# Minibinder variants against a Suppressor of fused-like domain-containing protein from *Corynebacterium*

Target sequence, possibly one domain of the protein: MDNIAGQEFNPDDLVASRFTPVLGEDYWVYHEILGLDGQPVHIYCWRPTEERPLWTLVTSGMSWHKMEMPQGREDFDRIELIMTLPGDWPLDEVTSSANEGREGISWPLDLLKMTARLPRSTNSWLSYGSSSQWGESLEETYPGSDFSGFVLGGAVSLDTEFDLLKTQFGGETVHFLGLFPLYAQEIEAYLAGVEVLDLLYEAGFAEGVHPGRPPVA

Starting minibinder, the first working design: GIELDIYDEEDLEEAIEIILEAWEEDPEEEVTLYVYDEDGNLIDEIELKKPEDLIGLKIMVPPKR

The structures and binding changes reported here are computed by a model that scores predicted interfaces; none is measured.

## Leu54Phe/Ile59Trp/Val61Glu/Pro63Glu

These four changes fall in the binder's C-terminal segment. Loop residue Leu54 touches target Ile33 and Leu34 and pairs with the Leu34 backbone. In strand 4, Ile59 lies on target Ile33 and pairs with His31, while Val61 touches His31 and pairs with Val29. Pro63 rests on target Tyr27 and Trp28. The mutant is predicted to weaken binding, so the working design stays. The model finds no reliable placement for the new side chains. Two added negative charges in a largely nonpolar strip may contribute, but the four effects cannot be separated.

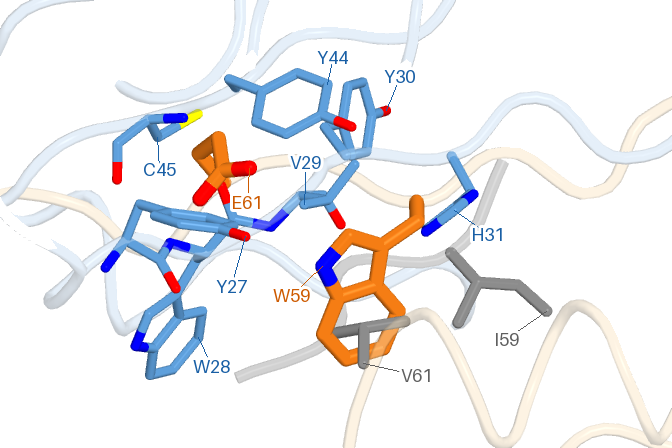
Binder changes Ile59Trp and Val61Glu laid onto the earlier design's pose, near target Tyr27, Trp28, Val29, Tyr30 and His31; old side chains are gray, new ones orange and target residues blue. Throughout, dashed lines are the polar contacts of just the one model drawn; the description keeps to bonds found in a majority of the models.

## Glu38Asn

Glu38, in a binder loop, makes only slight contact with target Trp28. Replacing it with asparagine is predicted to leave binding essentially unchanged, and the working design is kept. Asn38 has no lasting contact with the target. The likely reason is that the original side chain contributes little here.

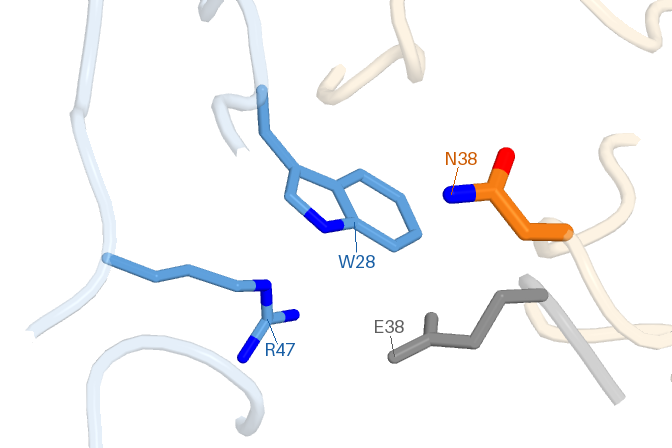
Binder change Glu38Asn, with target Trp28 and Arg47.

## Leu12Met/Leu54Phe/Leu57Tyr/Ile59Gln

Leu12, on helix 1, touches target His31 and Ile33. Leu54 has the contacts described above, Leu57 touches target Ile33 and pairs with its backbone, and Ile59 covers Ile33 from strand 4. Together the changes are predicted to weaken binding, and the mutant is set aside. Its interface is not modelled with confidence, so no new contacts can be read from it. Polar Gln59 probably suits the neighborhood of Ile33 less well than isoleucine, though its share of the loss is unknown.

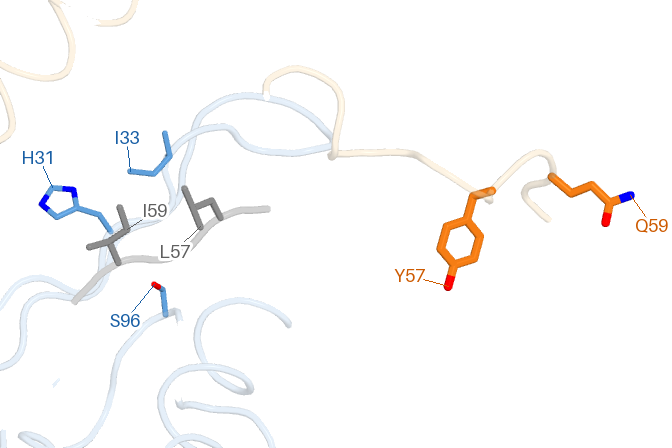
Binder changes Leu57Tyr and Ile59Gln laid onto the earlier design's pose, with target His31, Ile33 and Ser96.

## Ile59Tyr

This mutant tests position 59 alone. Ile59 touches target Ile33 and pairs with the His31 backbone. With tyrosine there, binding is predicted to weaken, and the working design does not change. The model gives Tyr59 no dependable position. A plausible reason is size: the aromatic ring is bulkier than the isoleucine side chain it replaces.

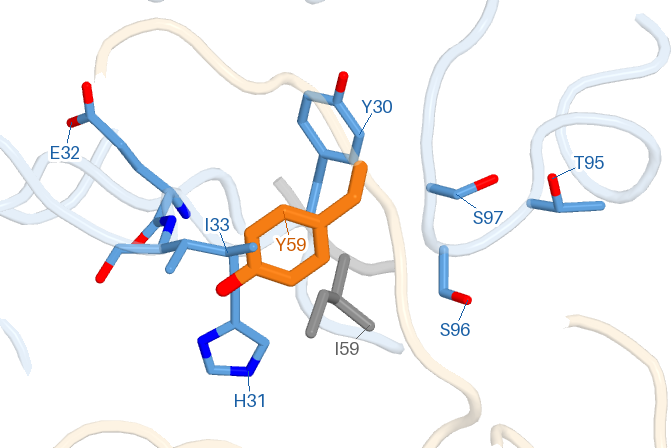
Binder change Ile59Tyr, with target Tyr30, His31, Glu32, Ile33 and Thr95.

## Ile16Gln/Leu54Gln/Leu57Val/Pro62Gln

Ile16 on helix 1, Leu54 and Leu57 all touch target Ile33; Leu54 also reaches Leu34, and both leucines pair with the target backbone. Pro62 lies on target Trp28. The combined mutant is predicted to weaken binding and is not carried forward. Again, the new side chains have no trustworthy placement. Three glutamines make this surface more polar, which may cost nonpolar contact, but no single change can be blamed.

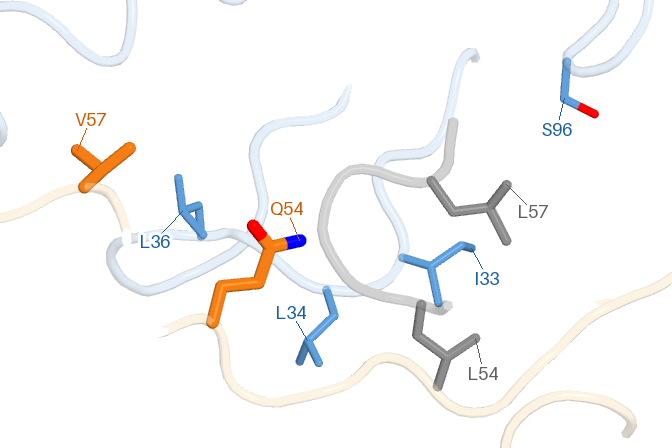
Binder changes Leu57Val and Leu54Gln laid onto the earlier design's pose, with target Ile33, Leu34, Leu36 and Ser96.

## Val61Ile/Pro62Arg

Val61 touches target His31 and pairs with Val29, next to Pro62 on target Trp28. This pair of changes is predicted to strengthen binding and becomes the working design. Ile61 keeps both of Val61's interactions. Arg62 still covers Trp28, although it sits near the like-charged target Arg47. Elsewhere, binder Ile43 and Asp44 gain interactions with target Thr95, the Gly56 backbone bonds to Lys113, and Met60 loses Val94. The contacts at the two changed positions do not clearly explain the gain.

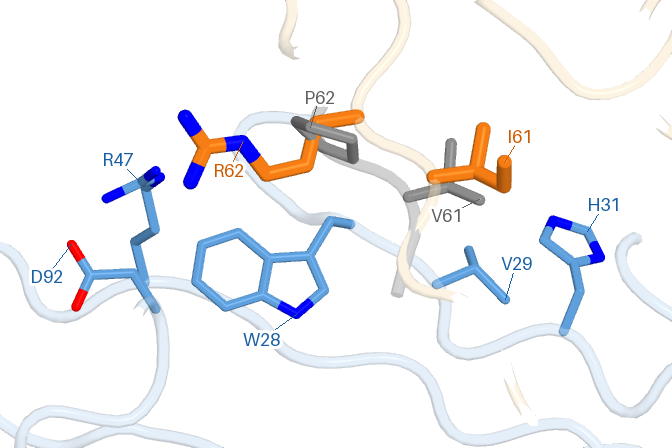
Binder changes Val61Ile and Pro62Arg, with target Trp28, Val29, His31, Arg47 and Asp92.

## Asp44Ala

Asp44, in strand 3, touches target Thr95 and hydrogen-bonds to Thr95 and Ser96. Changing it to alanine is predicted to strengthen binding greatly, and the mutant replaces the working design. Ala44 merely grazes Thr95. Other parts of the interface shift: binder Glu38 forms a salt bridge with target Arg47, Ile46 reaches Ala98 and Ile55 reaches Leu34, while Gly56 loses its bond to Lys113 and Lys58 loses contact with His31 and Ile43. One inference is that holding a charged side chain against these neutral residues costs more than its hydrogen bonds return.

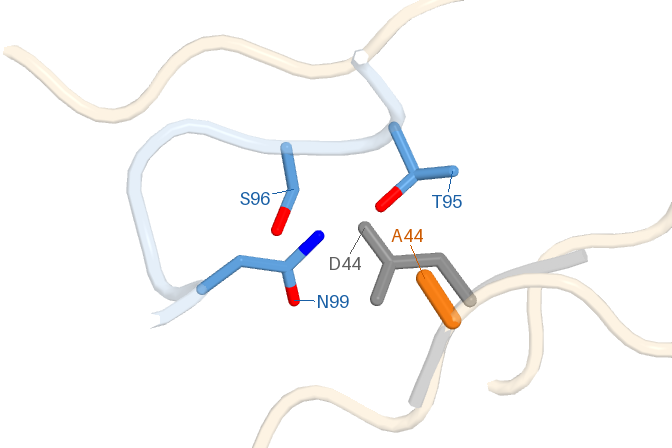
Binder change Asp44Ala, with target Thr95, Ser96 and Asn99.

## Pro51Tyr/Lys58Gln/Met60Lys/Ile61Val

Pro51 has no steady target contact. Lys58 touches target Tyr30, Glu32, Ser97 and Lys113 and pairs with the Ser97 backbone. Met60 lies against target Trp28, Tyr30, Cys45, Val94 and Thr95 and pairs with Thr95, while Ile61 touches His31 and pairs with Val29. The four changes together are predicted to strengthen binding, and they are carried forward.

Tyr51 now touches target Leu34. The Gln58 side chain hydrogen-bonds to the Val41 backbone, and the pairing with Ser97 remains. Lys60 forms a salt bridge with Asp92 despite nearby Arg47, and keeps Trp28, Tyr30 and Thr95. Val61 keeps its pairing but loses His31. Farther away, Glu9 gains Val29 and Asp37 gains Trp28, while Glu38 gives up its salt bridge with Arg47. Better charge matching, with Lys60 near Asp92 and no lysine beside Lys113, is a likely contributor.

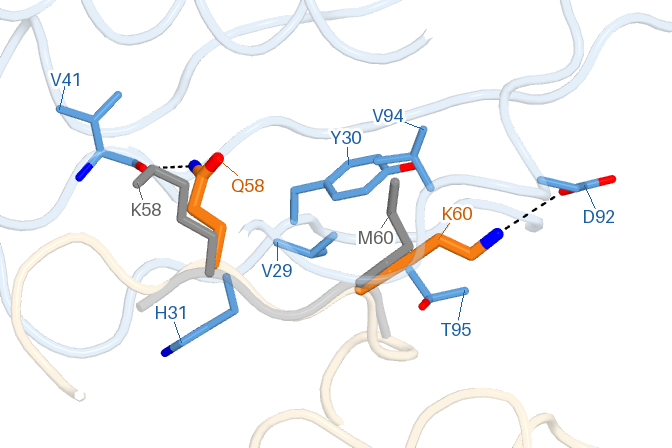
Binder changes Lys58Gln and Met60Lys, with target Val29, Tyr30, His31, Val41 and Asp92.

## Leu12Phe/Gly56Lys/Leu57Met/Arg62Lys

Leu12 and Leu57 both touch target Ile33. Gly56 makes backbone bonds to target Leu34 and Lys113. Arg62 now has a salt bridge with target Asp26, a side-chain hydrogen bond to the Tyr27 backbone and contact with Trp28. The mutant is predicted to weaken binding strongly, leaving the working design in place. The binder is modelled on a different part of the target: Phe12 and Met57 meet Ser124 and Trp125, Lys56 grazes Tyr190, and Lys62 forms a salt bridge with Glu136. Because the whole pose moves, the contacts do not show which change matters.

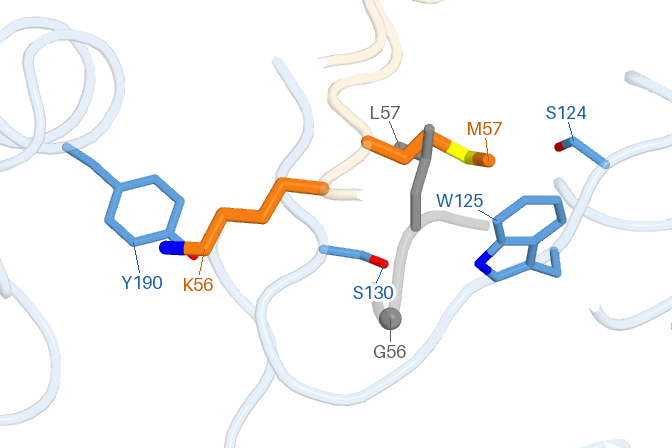
Binder changes Leu57Met and Gly56Lys, with the old binder laid onto the new pose, near target Ser124, Trp125, Ser130 and Tyr190.

## Glu9Val/Ile43Arg/Lys60Ala/Arg62Met

Glu9, on helix 1, touches target Val29 and hydrogen-bonds to His31. Binder Ile43 lies on target Trp28, Lys60 forms a salt bridge with Asp92, and Arg62 forms one with Asp26. Binding is predicted to weaken, and the working design is retained. Val9 keeps His31, and Ala60 keeps its backbone pairing and its contacts with Trp28, Tyr30 and Thr95. Arg43 touches Thr95 but sits near like-charged Arg47, while Met62 only brushes Tyr27 and Trp28. The loss of two salt bridges probably outweighs small gains at Thr95.

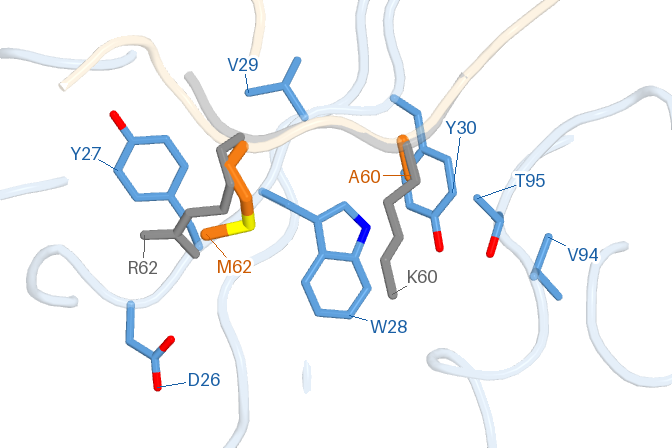
Binder changes Lys60Ala and Arg62Met, with target Asp26, Tyr27, Trp28, Tyr30 and Thr95.

## Ile59Arg

Position 59 is again changed alone, replacing the isoleucine that touches target Ile33 and pairs with His31. Arginine here is predicted to weaken binding strongly, so the working design is unchanged. No believable position emerges for Arg59. A charged side chain is likely a poor match for nonpolar Ile33.

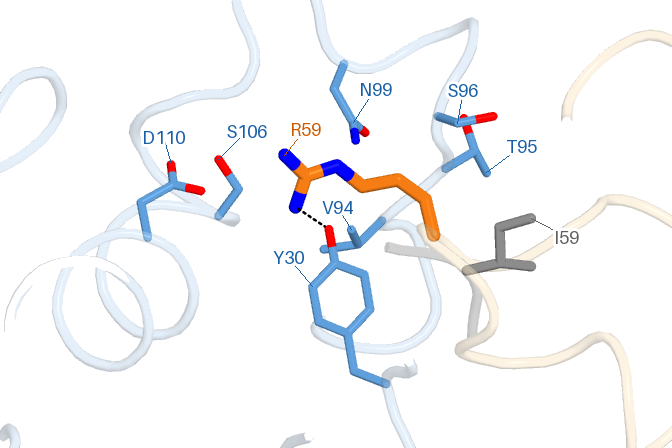
Binder change Ile59Arg, with target Tyr30, Thr95, Ser96, Asn99 and Asp110.

## Tyr36Val/Leu54Phe/Val61Tyr/Arg62Leu

Tyr36, in strand 2, makes slight contact with target Trp28. Leu54 touches Ile33 and Leu34, Val61 pairs with Val29, and Arg62 engages Asp26, Tyr27 and Trp28. A strong weakening of binding is predicted for this mutant, which is dropped. The new interface is too uncertain to interpret in detail. Leucine at 62 cannot form a salt bridge with Asp26, one plausible part of the loss.

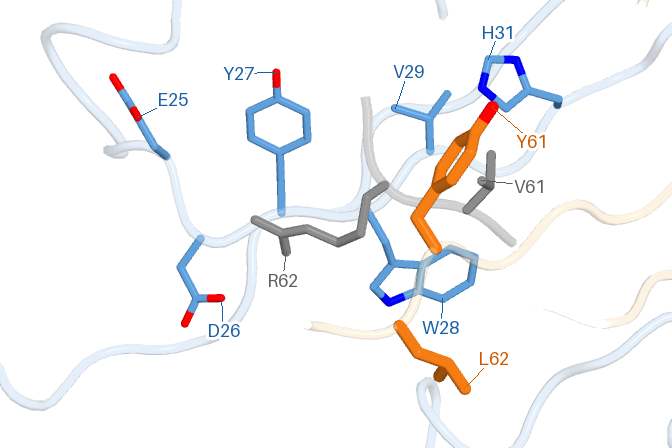
Binder changes Val61Tyr and Arg62Leu, with target Asp26, Tyr27, Trp28, Val29 and His31.

## Glu9Asp/Leu12Ile/Ile43Gln/Arg62Val

Glu9 and Leu12 both meet target His31 from helix 1, binder Ile43 lies on Trp28, and Arg62 holds Asp26. The mutant is predicted to weaken binding, and the working design remains. Ile12 keeps the contacts of Leu12 with His31 and Ile33. Asp9, however, barely reaches His31, Gln43 exchanges Trp28 for Thr95, and Val62 has only slight contact with Tyr27 and Trp28. The missing charge at position 62 is a reasonable suspect, though not an isolated one.

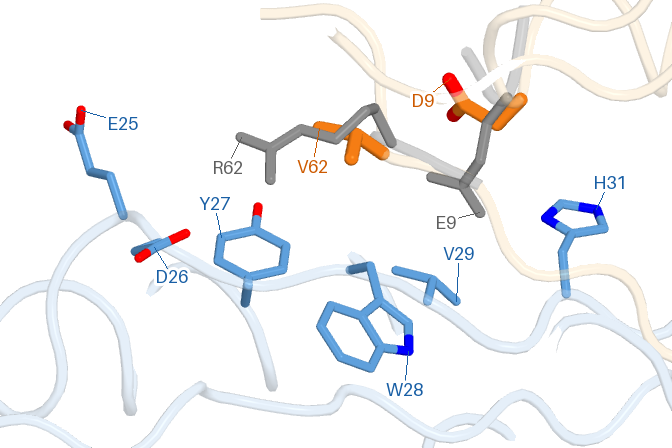
Binder changes Arg62Val and Glu9Asp, with target Asp26, Tyr27, Trp28, Val29 and His31.

## Glu38Asp/Gln58Met/Ile59Val/Lys60Pro

Glu38 sits near like-charged target Asp26. Gln58 bonds to Val41 and Ser97, Ile59 touches Ile33 and pairs with His31, and Lys60 pairs with Thr95 and forms a salt bridge with Asp92. Together, the changes are predicted to weaken binding strongly, and the mutant is rejected. Asp38 has no steady contact. Met58 touches Tyr30, Glu32, Ile43 and Lys113 but loses the hydrogen bonds, while Val59 keeps both of Ile59's interactions. Pro60 retains only Tyr30 and Thr95 contact. Proline is poorly suited to strand pairing and carries no side-chain charge, which may explain much of the loss.

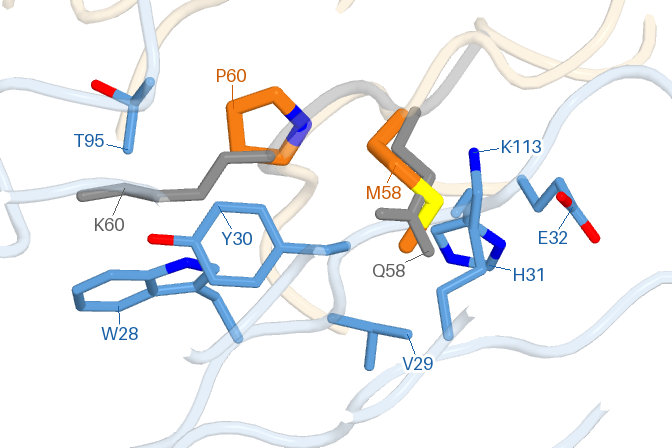
Binder changes Gln58Met and Lys60Pro, with target Trp28, Tyr30, Glu32, Thr95 and Lys113.

## Glu38Leu/Leu54Asn/Leu57Trp/Val61Pro

Here Glu38, near target Asp26, changes along with three residues that pair with the target backbone: Leu54 with Leu34, Leu57 with Ile33, and Val61 with Val29. The model predicts that the mutant weakens binding strongly, and the working design is kept. It offers no reliable arrangement of the new residues. Proline at a pairing strand position and polar asparagine near Ile33 and Leu34 are both plausible causes.

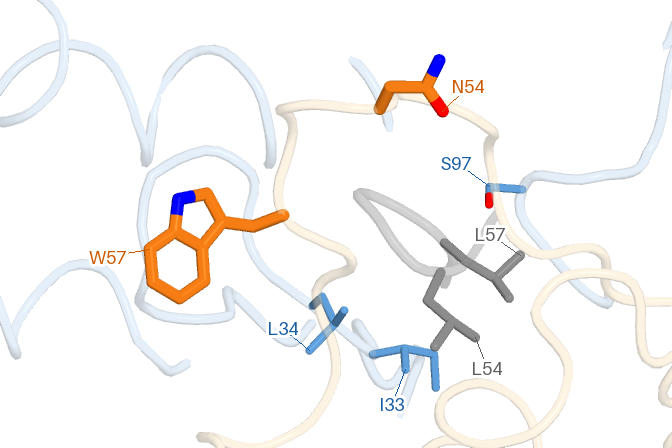
Binder changes Leu57Trp and Leu54Asn laid onto the earlier design's pose, with target Ile33, Leu34 and Ser97.

## Gln58Met/Ile59Val

These two strand 4 changes also occur in the Lys60Pro mutant above; here Glu38 and Lys60 are untouched. Gln58 bonds to target Val41 and Ser97, and Ile59 lies on Ile33. Binding is predicted to stay about the same, so the working design is not replaced. Met58 loses the bond to Val41 but keeps both backbone bonds to Ser97 and touches target His42 and Ile43. Val59 preserves the contact with Ile33 and the pairing with His31. The added nonpolar contact of Met58 may offset its lost hydrogen bond.

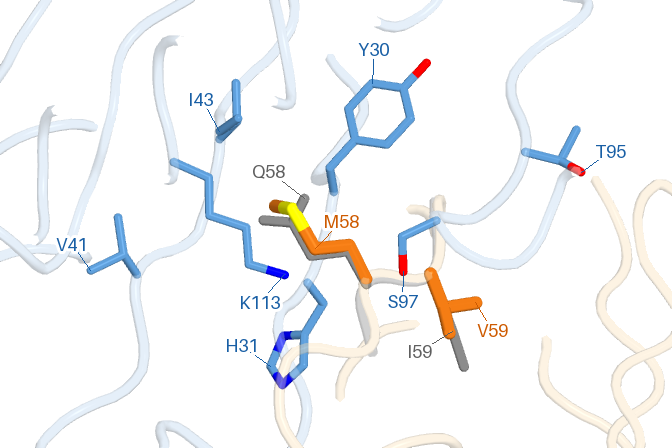
Binder changes Gln58Met and Ile59Val, with target Tyr30, His31, Val41, Thr95 and Lys113.

## Leu12Trp/Arg62Ala

Leu12 touches target His31 and Ile33, and Arg62 engages Asp26, Tyr27 and Trp28. The double mutant is predicted to weaken binding strongly and is not adopted. Trp12 keeps only Ile33, and Ala62 has no steady contact. Glu9 also loses Val29, and Asp37 loses Trp28. Removing the charge that meets Asp26 is a likely factor, but the effect of Trp12 is not separated from it.

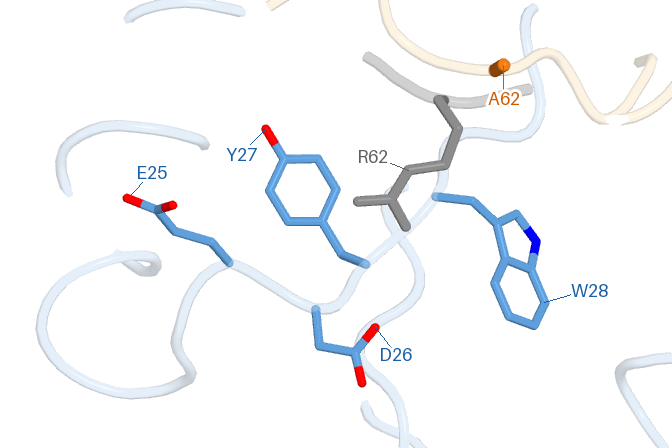
Binder change Arg62Ala, with target Glu25, Asp26, Tyr27 and Trp28.

## Final design

The best design overall is the one carrying Asp44Ala, Pro51Tyr, Lys58Gln, Met60Lys and Pro62Arg, with valine restored at position 61. It is predicted to bind far more strongly than the starting design.

Final sequence: GIELDIYDEEDLEEAIEIILEAWEEDPEEEVTLYVYDEDGNLIAEIELKKYEDLIGLQIKVRPKR

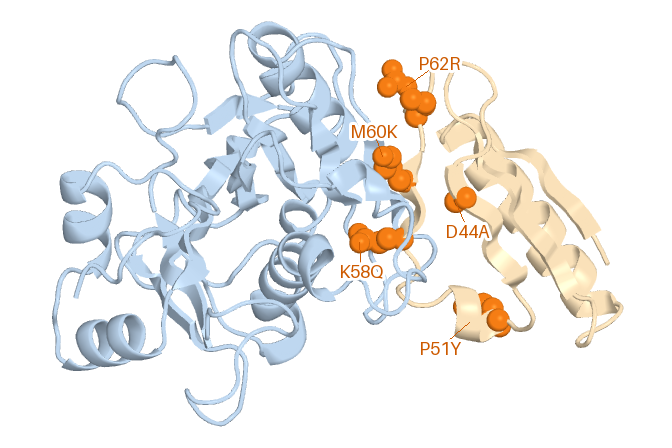
The whole final complex, with the target pale blue, the binder pale orange and the side chains that differ from the start shown as orange spheres.

## What this target wants from a binder

The predictions favor a nonpolar patch around target Ile33 and Leu34, supplied by binder Leu12, Ile16, Leu54, Ile55, Leu57 and Ile59. Position 59 has the clearest evidence: tyrosine and arginine each weaken predicted binding alone, while valine is tolerated alongside Met58. At 54 and 57, every replacement appears in a weaker mutant, but always with other changes, so keeping leucine is prudent rather than proven.

Strand 4 also needs its backbone pairing. Valine and isoleucine both suit position 61, while proline at 60 or 61 appears only in strongly weakened mutants. Position 58 accepts glutamine or methionine.

Charge should match the target locally. Lysine at 60 can meet Asp92, and arginine at 62 can meet Asp26; every replacement of Arg62 accompanies weaker predicted binding, though never alone. Near Thr95 and Ser96, by contrast, small, uncharged alanine at 44 is clearly favored over aspartate, even at the cost of hydrogen bonds. What to avoid, then, is charge or bulk against Ile33, proline in the pairing strand, and the assumption that more hydrogen bonds always mean a better binder.